# Reading a nanobody interface on a DUF1492 protein

Our starting design is a 116-residue nanobody (VHH) modelled against a helical face of a DUF1492 domain-containing protein.

Target: MTTKEYLSQVYLLSVRVRTKQQQAAELRNNISGVSGIDYSGIKVQVTPTPKMQDSIDRLISLEELIAQEILELEQKKEKIVNQINRLRSPLHIQILKMRYIDFLGWEKIAKQTKYSTRQIYRLHQNAIREFQERNKI

Starting nanobody: QVQLQESGGGLVQAGGSLRLSCVASGRTISNDLTVWFRQAPGKERKFVAAIFRSKTYYAESVKGRFTISRDNAKNTVHLQMNSLKPEDTAVYYCHSLLVLSTPDYWGKGTQVTVSS

The predicted pose of the binder on its target:
């Protein structure tokens, strides 16, 4: 696994979580639209049909999976942030956090740091090298 | 405004017990993913335990000694810490997240010190 692939794990996990959150929102809307049941509230007086009960069960299972994946994401984020903070260059720390923790594109990073895109590319390469040296990854 | 407040820390001898509490105000956290982290001075913040509805999760280093639980009537999550060791010395932080959205919330931390 390359250093860039390692640092990208936070983004990949965040996309996986967001995708499942979208699936849960769609499933919740389908249940609410058919039954009129509001699962954000607590007032449920209708006996579900077998198909409705299956959808409710899938939603519950999906929400539990999302919670587990959020926990995994938070743990990975904390580990990688700690590894980034080991760098000595404050600018390298800033660049890596903006790219790999905040998911900013290179154009936004250049704008916010007031460097050219070419300078940001070089700074990123140097930041990756320092990360590898400090963390042996 | 959502606020989390940790309490129950202190000084205890090895083998002793403490019970930490994380009380939420401004929002009900009964359907949140609530997580305890800890951070010793000069060390990385580490996962301790988490609870979501009826599901609980523990770091390997605390399994069998720590128990996380929820009191929904008091909008509170507890961490019962038994058989404490000097390596459990840290500031303990409560963190609460909505499963389907952001934002998330952190407490200010409570100090736990375990002497030998």
């Amino acid at each position: 696994m390359t250093t860039k692939e390692y640092l990208s794990q936070v983004y990949l996990l965040s996309v996986r979580v967001r995708t499942k959150q979208q699936q849960a929102a769609e499933l919740r809307n389908n249940i609410s639209g058919v039954s009129g049941i509001d699962y954000s509230g607590i007032k449920v007086q209708v006996t579900p049909t077998p198909k409705m009960q299956d959808s409710i069960d899938r939603l519950i299972s999906l929400e539990e999976l999302i919670a587990q994946e959020i926990l995994e994401l938070e743990q990975k984020k904390e580990k990688i942030v700690n590894q980034i903070n080991r760098l000595r260059s404050p600018l390298h720390i800033q660049i890596l956090k903006m790219r790999y923790i905040d998911f900013l594109g290179w154009e936004k990073i250049a704008k916010q740091t007031k460097y050219s895109t070419r300078q940001i590319y070089r700074l990123h390469q140097n930041a990756i090298r320092e990360f590898q040296e400090r963390n042996k990854i | 405004q959502v606020q989390l407040q940790e309490s129950g820390g202190g000084l205890v001898q090895a083998g002793g017990s403490l019970r930490l509490s994380c009380v939420a105000s401004g929002r009900t956290i009964s359907n949140d993913l609530t997580v305890w982290f800890r951070q010793a001075p000069g060390k990385e913040r580490k996962f301790v335990a988490a609870i979501f509805r009826s599901k609980t999760y523990y770091a390997e280093s605390v399994k069998g000694r720590f128990t996380i639980s929820r009191d929904n009537a008091k909008n509170t999550v507890h961490l019962q810490m038994n058989s404490l060791k000097p390596e459990d010395t840290a500031v303990y932080y409560c963190h609460s997240l909505l499963v389907l959205s952001t934002p998330d919330y952190w407490g200010k931390g409570t100090q736990v010190t375990v002497s030998s």

Numbering runs sequentially along each chain, not by an antibody scheme. Every structure and outcome here is computed, not measured.

The binder's L33, V35, F47, A50 and Y57 gather around target L71. In CDR2, F52, R53 and K55 face the acidic target pair E63 and E64. In CDR3, V99 rests on target I66 and A67 and makes a backbone hydrogen bond with target Q21.

Each mutant changes the binder and is compared with its parent, the best design so far.

## 1. L33F

The binder's L33, in CDR1, packs against target I70 and L71. True or false: with L33F, the binder no longer binds as well as the parent.

Prediction: True, it binds far less well.

The mutant has no reliable docked position. Phenylalanine is still hydrophobic, but its rigid ring may not fit where leucine does. We keep the parent.

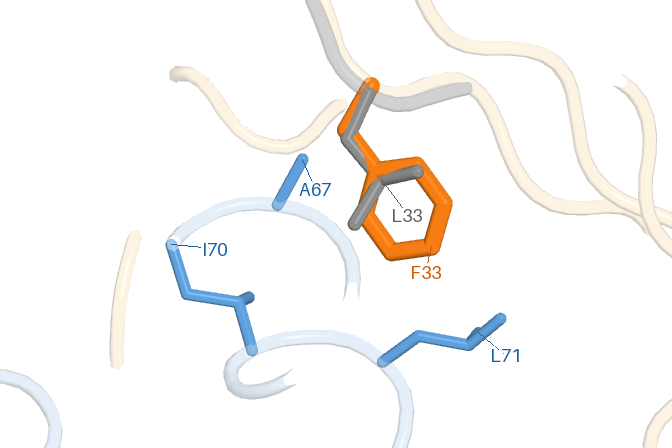
L33F overlaid on the parent's pose near target A67, I70 and L71, with the old side chain gray, the new one orange and target residues blue. Here and below, any dashes link polar atoms that lie close in one sampled model; the text follows the consensus of the predictions, so the two can differ.

## 2. L100A

In CDR3, L100 only grazes target Q21, A24, R28, E63 and I66. In which direction does L100A shift affinity?

Prediction: Upward; affinity likely rises.

Alanine brushes just Q21 and A24. Elsewhere, binder F37 meets target E74 as binder L97 leaves it, and binder E44 trades target N82 and R86 for packing on V81 and a salt bridge with K97. Trimming a bulky, poorly packed side chain may let the nanobody settle differently. L100A is carried forward.

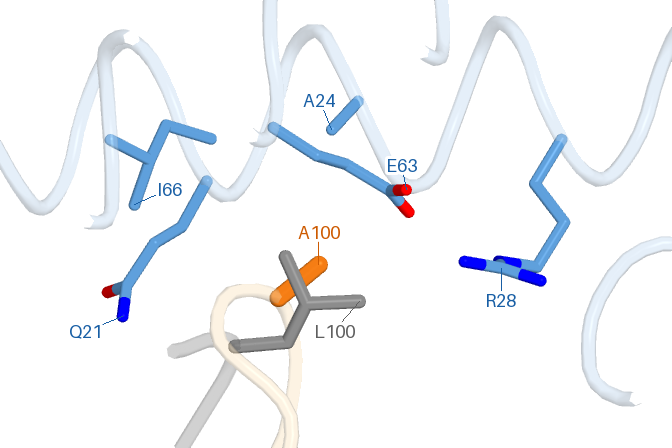
L100A beside target Q21, A24, R28, E63 and I66.

## 3. L33R

The binder's L33 now touches target A67, I70 and L71. Is L33R a good idea or a bad idea for binding?

Prediction: A bad idea; binding drops sharply.

No dependable pose emerges. Arginine would put a charge against a nonpolar patch, but since phenylalanine also fares badly, size and shape probably matter too. Leucine stays.

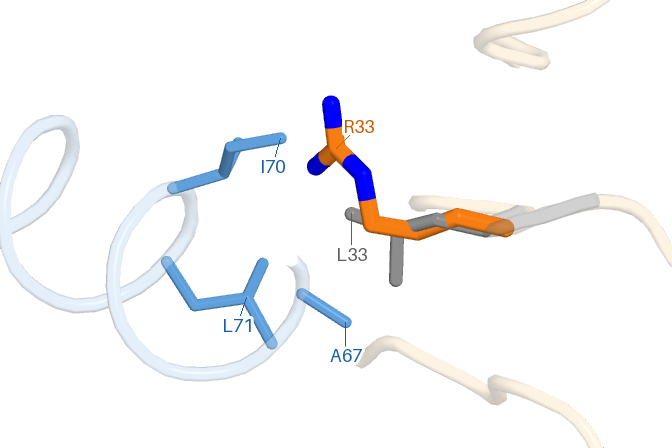
L33R overlaid on the parent's pose near target A67, I70 and L71.

## 4. V35G and R53S

The binder's V35 lightly touches target L71. Its R53 forms salt bridges with target E63 and E64 and hydrogen-bonds to the backbone of I60. Do V35G and R53S together help or hurt?

Prediction: They hurt, badly.

Glycine makes no lasting contact, and serine only skims E64. Losing arginine's polar network is a plausible cause, though glycine could also loosen the binder's fold. Neither change is kept.

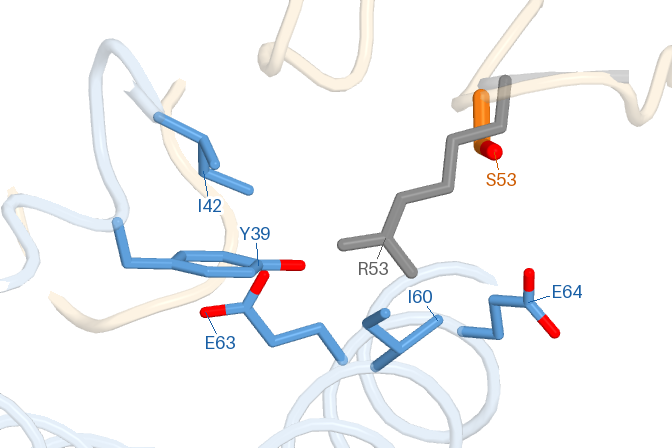
R53S with target Y39, I42, I60, E63 and E64.

## 5. R53G and Y57R

In CDR2, R53 holds target I60, E63 and E64, while Y57 lies against target L71. How do R53G and Y57R affect the thermodynamic favourability of binding?

Prediction: It goes down steeply.

The complex cannot be placed with confidence. Glycine removes the charge facing the glutamates, and the new arginine puts one beside a leucine. Either could be responsible, and the parent stands.

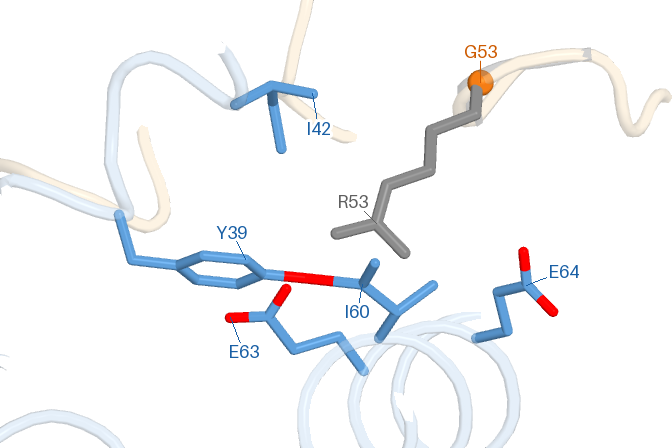
R53G overlaid on the parent's pose near target Y39, I42, I60, E63 and E64.

## 6. P103E

The binder's P103, in CDR3, has no regular contact with the target. True or false: with P103E, the binder no longer binds as well as the parent.

Prediction: False; it binds better now.

The glutamate makes no steady contact either, but binder S101 gains a backbone hydrogen bond with target Q21. Removing proline's constraint may let the loop adjust. P103E joins L100A.

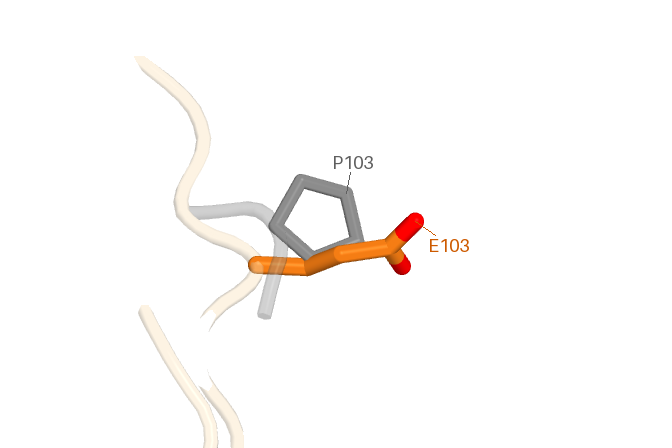
P103E, with no target residue close enough to draw.

## 7. V35T and Y57N

The binder's V35 sits at the fringe of target L71, and Y57 packs against it. Which way do V35T and Y57N move affinity?

Prediction: Upward; affinity likely rises.

Threonine has no persistent contact, while asparagine still packs on L71. Binder L33 loses target A67, and binder F37 loses target E74. These contacts do not explain the gain, and we cannot credit either change alone. Both enter the new parent.

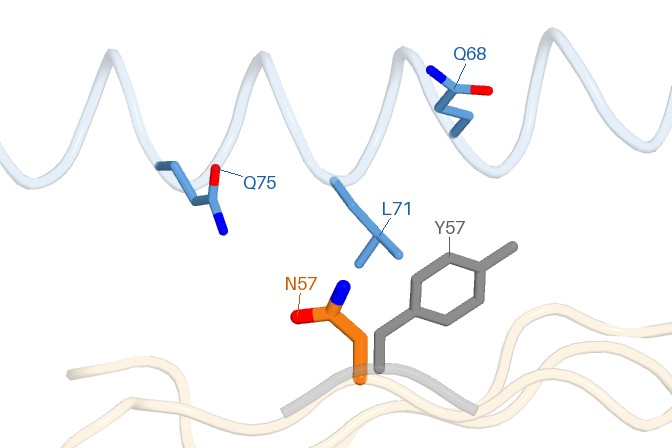
Y57N beside target Q68, L71 and Q75.

## 8. T28S

In CDR1, T28 makes no sustained contact with the target. T28S: good idea or bad idea?

Prediction: Neither, really. Binding holds about steady.

Serine also stays clear of the target, so the missing methyl group probably has little to do with the interface. The parent is unchanged.

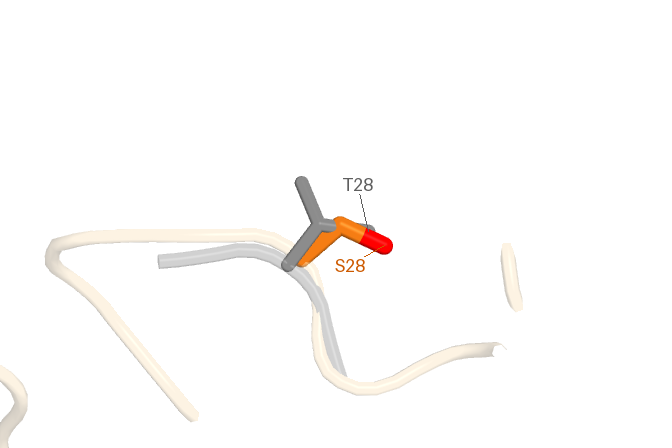
T28S, with no target residue near enough to show.

## 9. F52Y and L97G

The binder's F52 lies across target E63, E64 and A67, and its L97 packs on target I70. Do F52Y and L97G help or hurt?

Prediction: They hurt.

Tyrosine keeps all three contacts, and binder F37 regains target E74, but glycine no longer reaches I70. Lost hydrophobic packing or a floppier CDR3 could explain the drop, though this pair alone cannot settle it. We keep neither.

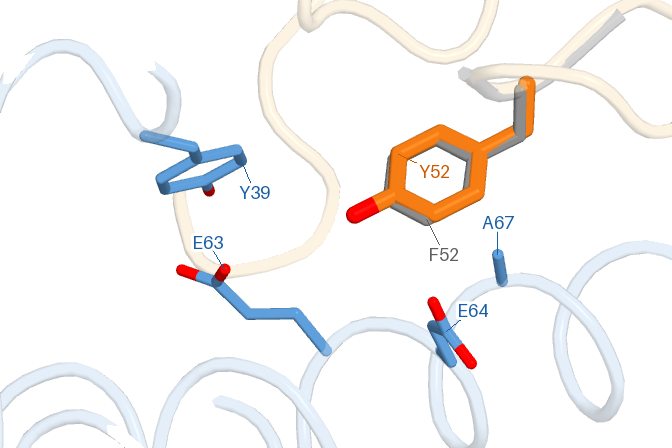
F52Y with target Y39, E63, E64 and A67.

## 10. R53L

The binder's R53 packs on target I60, hydrogen-bonds to its backbone and pairs with E63 and E64. What does R53L do to the favourability of binding?

Prediction: It goes down, by a lot.

Leucine merely packs on E64, without salt bridges or the hydrogen bond. This single change isolates position 53: together with the serine and glycine mutants, it suggests that the site needs arginine's reach and charge. R53 stays.

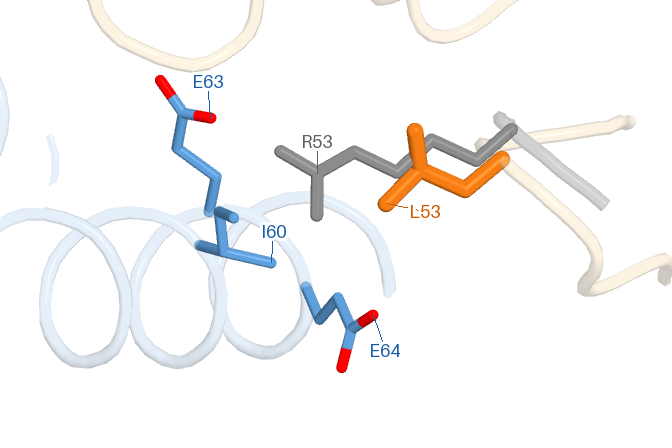
R53L facing target I60, E63 and E64.

## 11. F52Y

We return to the binder's F52, which covers target E63, E64 and A67. True or false: with F52Y alone, the binder no longer binds as well as the parent.

Prediction: False; it binds about as well.

The ring keeps the same partners, and its added hydroxyl seems tolerated. That points to L97G as the likely liability in mutant 9. With no clear gain, F52 remains.

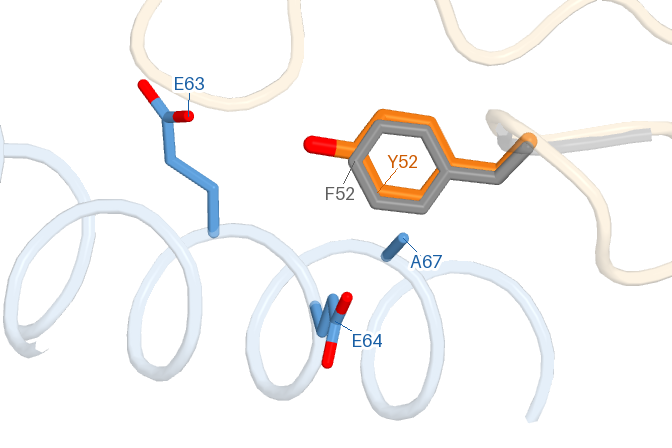
F52Y against target E63, E64 and A67.

## 12. L97M

The binder's L97 rests on target I70. In which direction does L97M shift affinity?

Prediction: Neither direction; affinity is likely about unchanged.

Methionine also packs on I70. A nonpolar side chain of similar size apparently does the job that glycine cannot. The parent keeps its leucine.

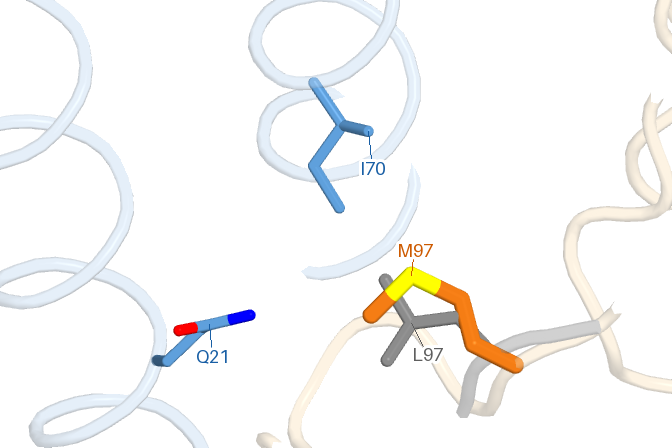
L97M near target Q21 and I70.

## 13. S101P

In CDR3, S101 makes a backbone hydrogen bond with target Q21. Is S101P a good idea or a bad one?

Prediction: Neither; binding stays roughly level.

Proline loses that contact. However, binder A100 now packs on Q21 and makes a backbone hydrogen bond with target R28, and binder R53 adds packing on target E64. These gains may offset the loss. The change is not adopted.

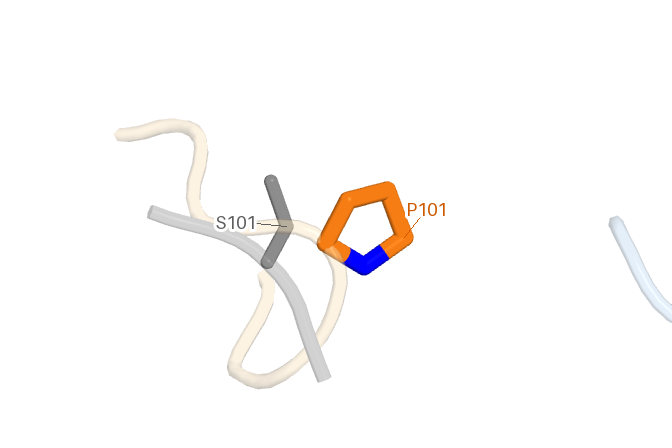
S101P, with no target residue within drawing range.

## 14. N57T

The binder's N57, in CDR2, packs against target L71. Does N57T help or hurt?

Prediction: Neither, to any clear degree.

Threonine only brushes target L71 and Q75, which suggests that close packing from this position is not essential. N57 stays.

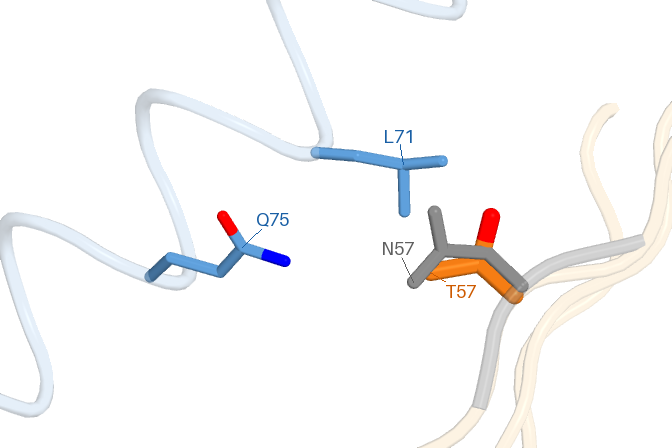
N57T beside target L71 and Q75.

## 15. N57K and S101G

The binder's N57 touches target L71, and S101 has its backbone hydrogen bond with target Q21. How do N57K and S101G affect the favourability of binding?

Prediction: It falls a long way.

Lysine still packs on L71 and adds a hydrogen bond to target Q75, while glycine keeps the bond to Q21. The contacts do not account for the drop. A charge beside L71 or a looser CDR3 might, but we cannot separate the two. Both changes are dropped.

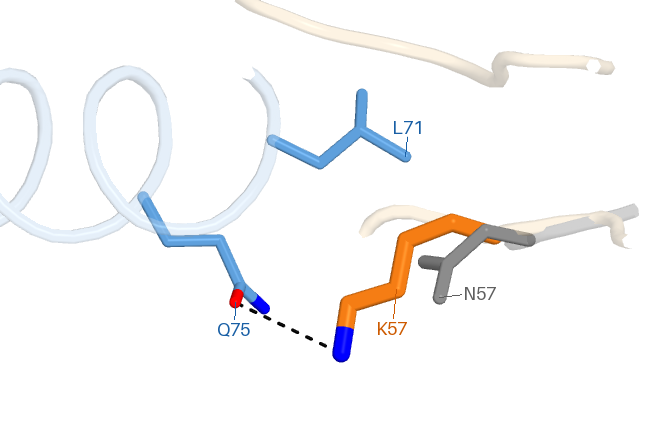
N57K beside target L71 and Q75.

## The resulting design

The best design overall is mutant 7, which carries V35T, Y57N, L100A and P103E. Its interface is modelled with confidence, and it is predicted to bind far better than the starting nanobody.

Final nanobody: QVQLQESGGGLVQAGGSLRLSCVASGRTISNDLTTWFRQAPGKERKFVAAIFRSKTNYAESVKGRFTISRDNAKNTVHLQMNSLKPEDTAVYYCHSLLVASTEDYWGKGTQVTVSS

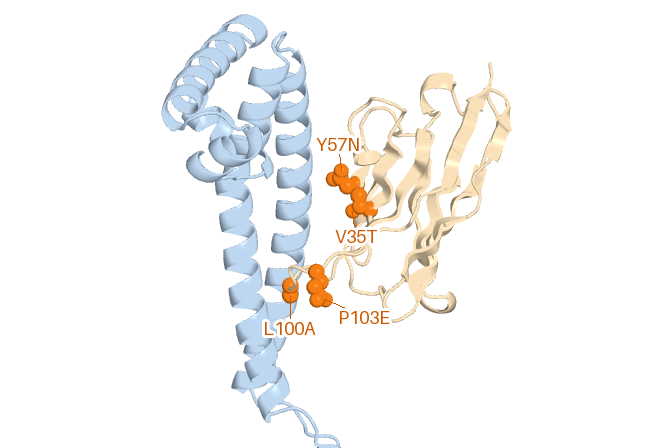
The final complex, with the target pale blue, the binder pale orange and side chains that differ from the start as orange spheres.

## What does this target want?

The predictions favor close hydrophobic packing on target I70 and L71. Binder L33 touches both, with F47 and A50 supporting it on L71. Keep leucine at 33, avoiding phenylalanine and arginine, and use leucine or methionine rather than glycine at 97.

At target E63 and E64, they favor arginine at binder position 53, which reaches both charges and the backbone of target I60; every mutant lacking it fares far worse. An aromatic ring at 52, phenylalanine or tyrosine, suits the adjoining surface. Binder N31 and K55 add polar contacts here, and framework E44 pairs with target K97, though none of these three is tested.

In CDR3, V99 spans target Q21, E63, I66, A67 and I70. The predictions prefer alanine to leucine at 100 and glutamate to proline at 103, and they accept serine or proline at 101.

Finally, they favor small, neutral, polar side chains at the edge of target L71: threonine at 35, paired with asparagine or threonine at 57. Be wary of arginine or lysine at 57 and glycine at 35 or 101, although each appears only alongside another change.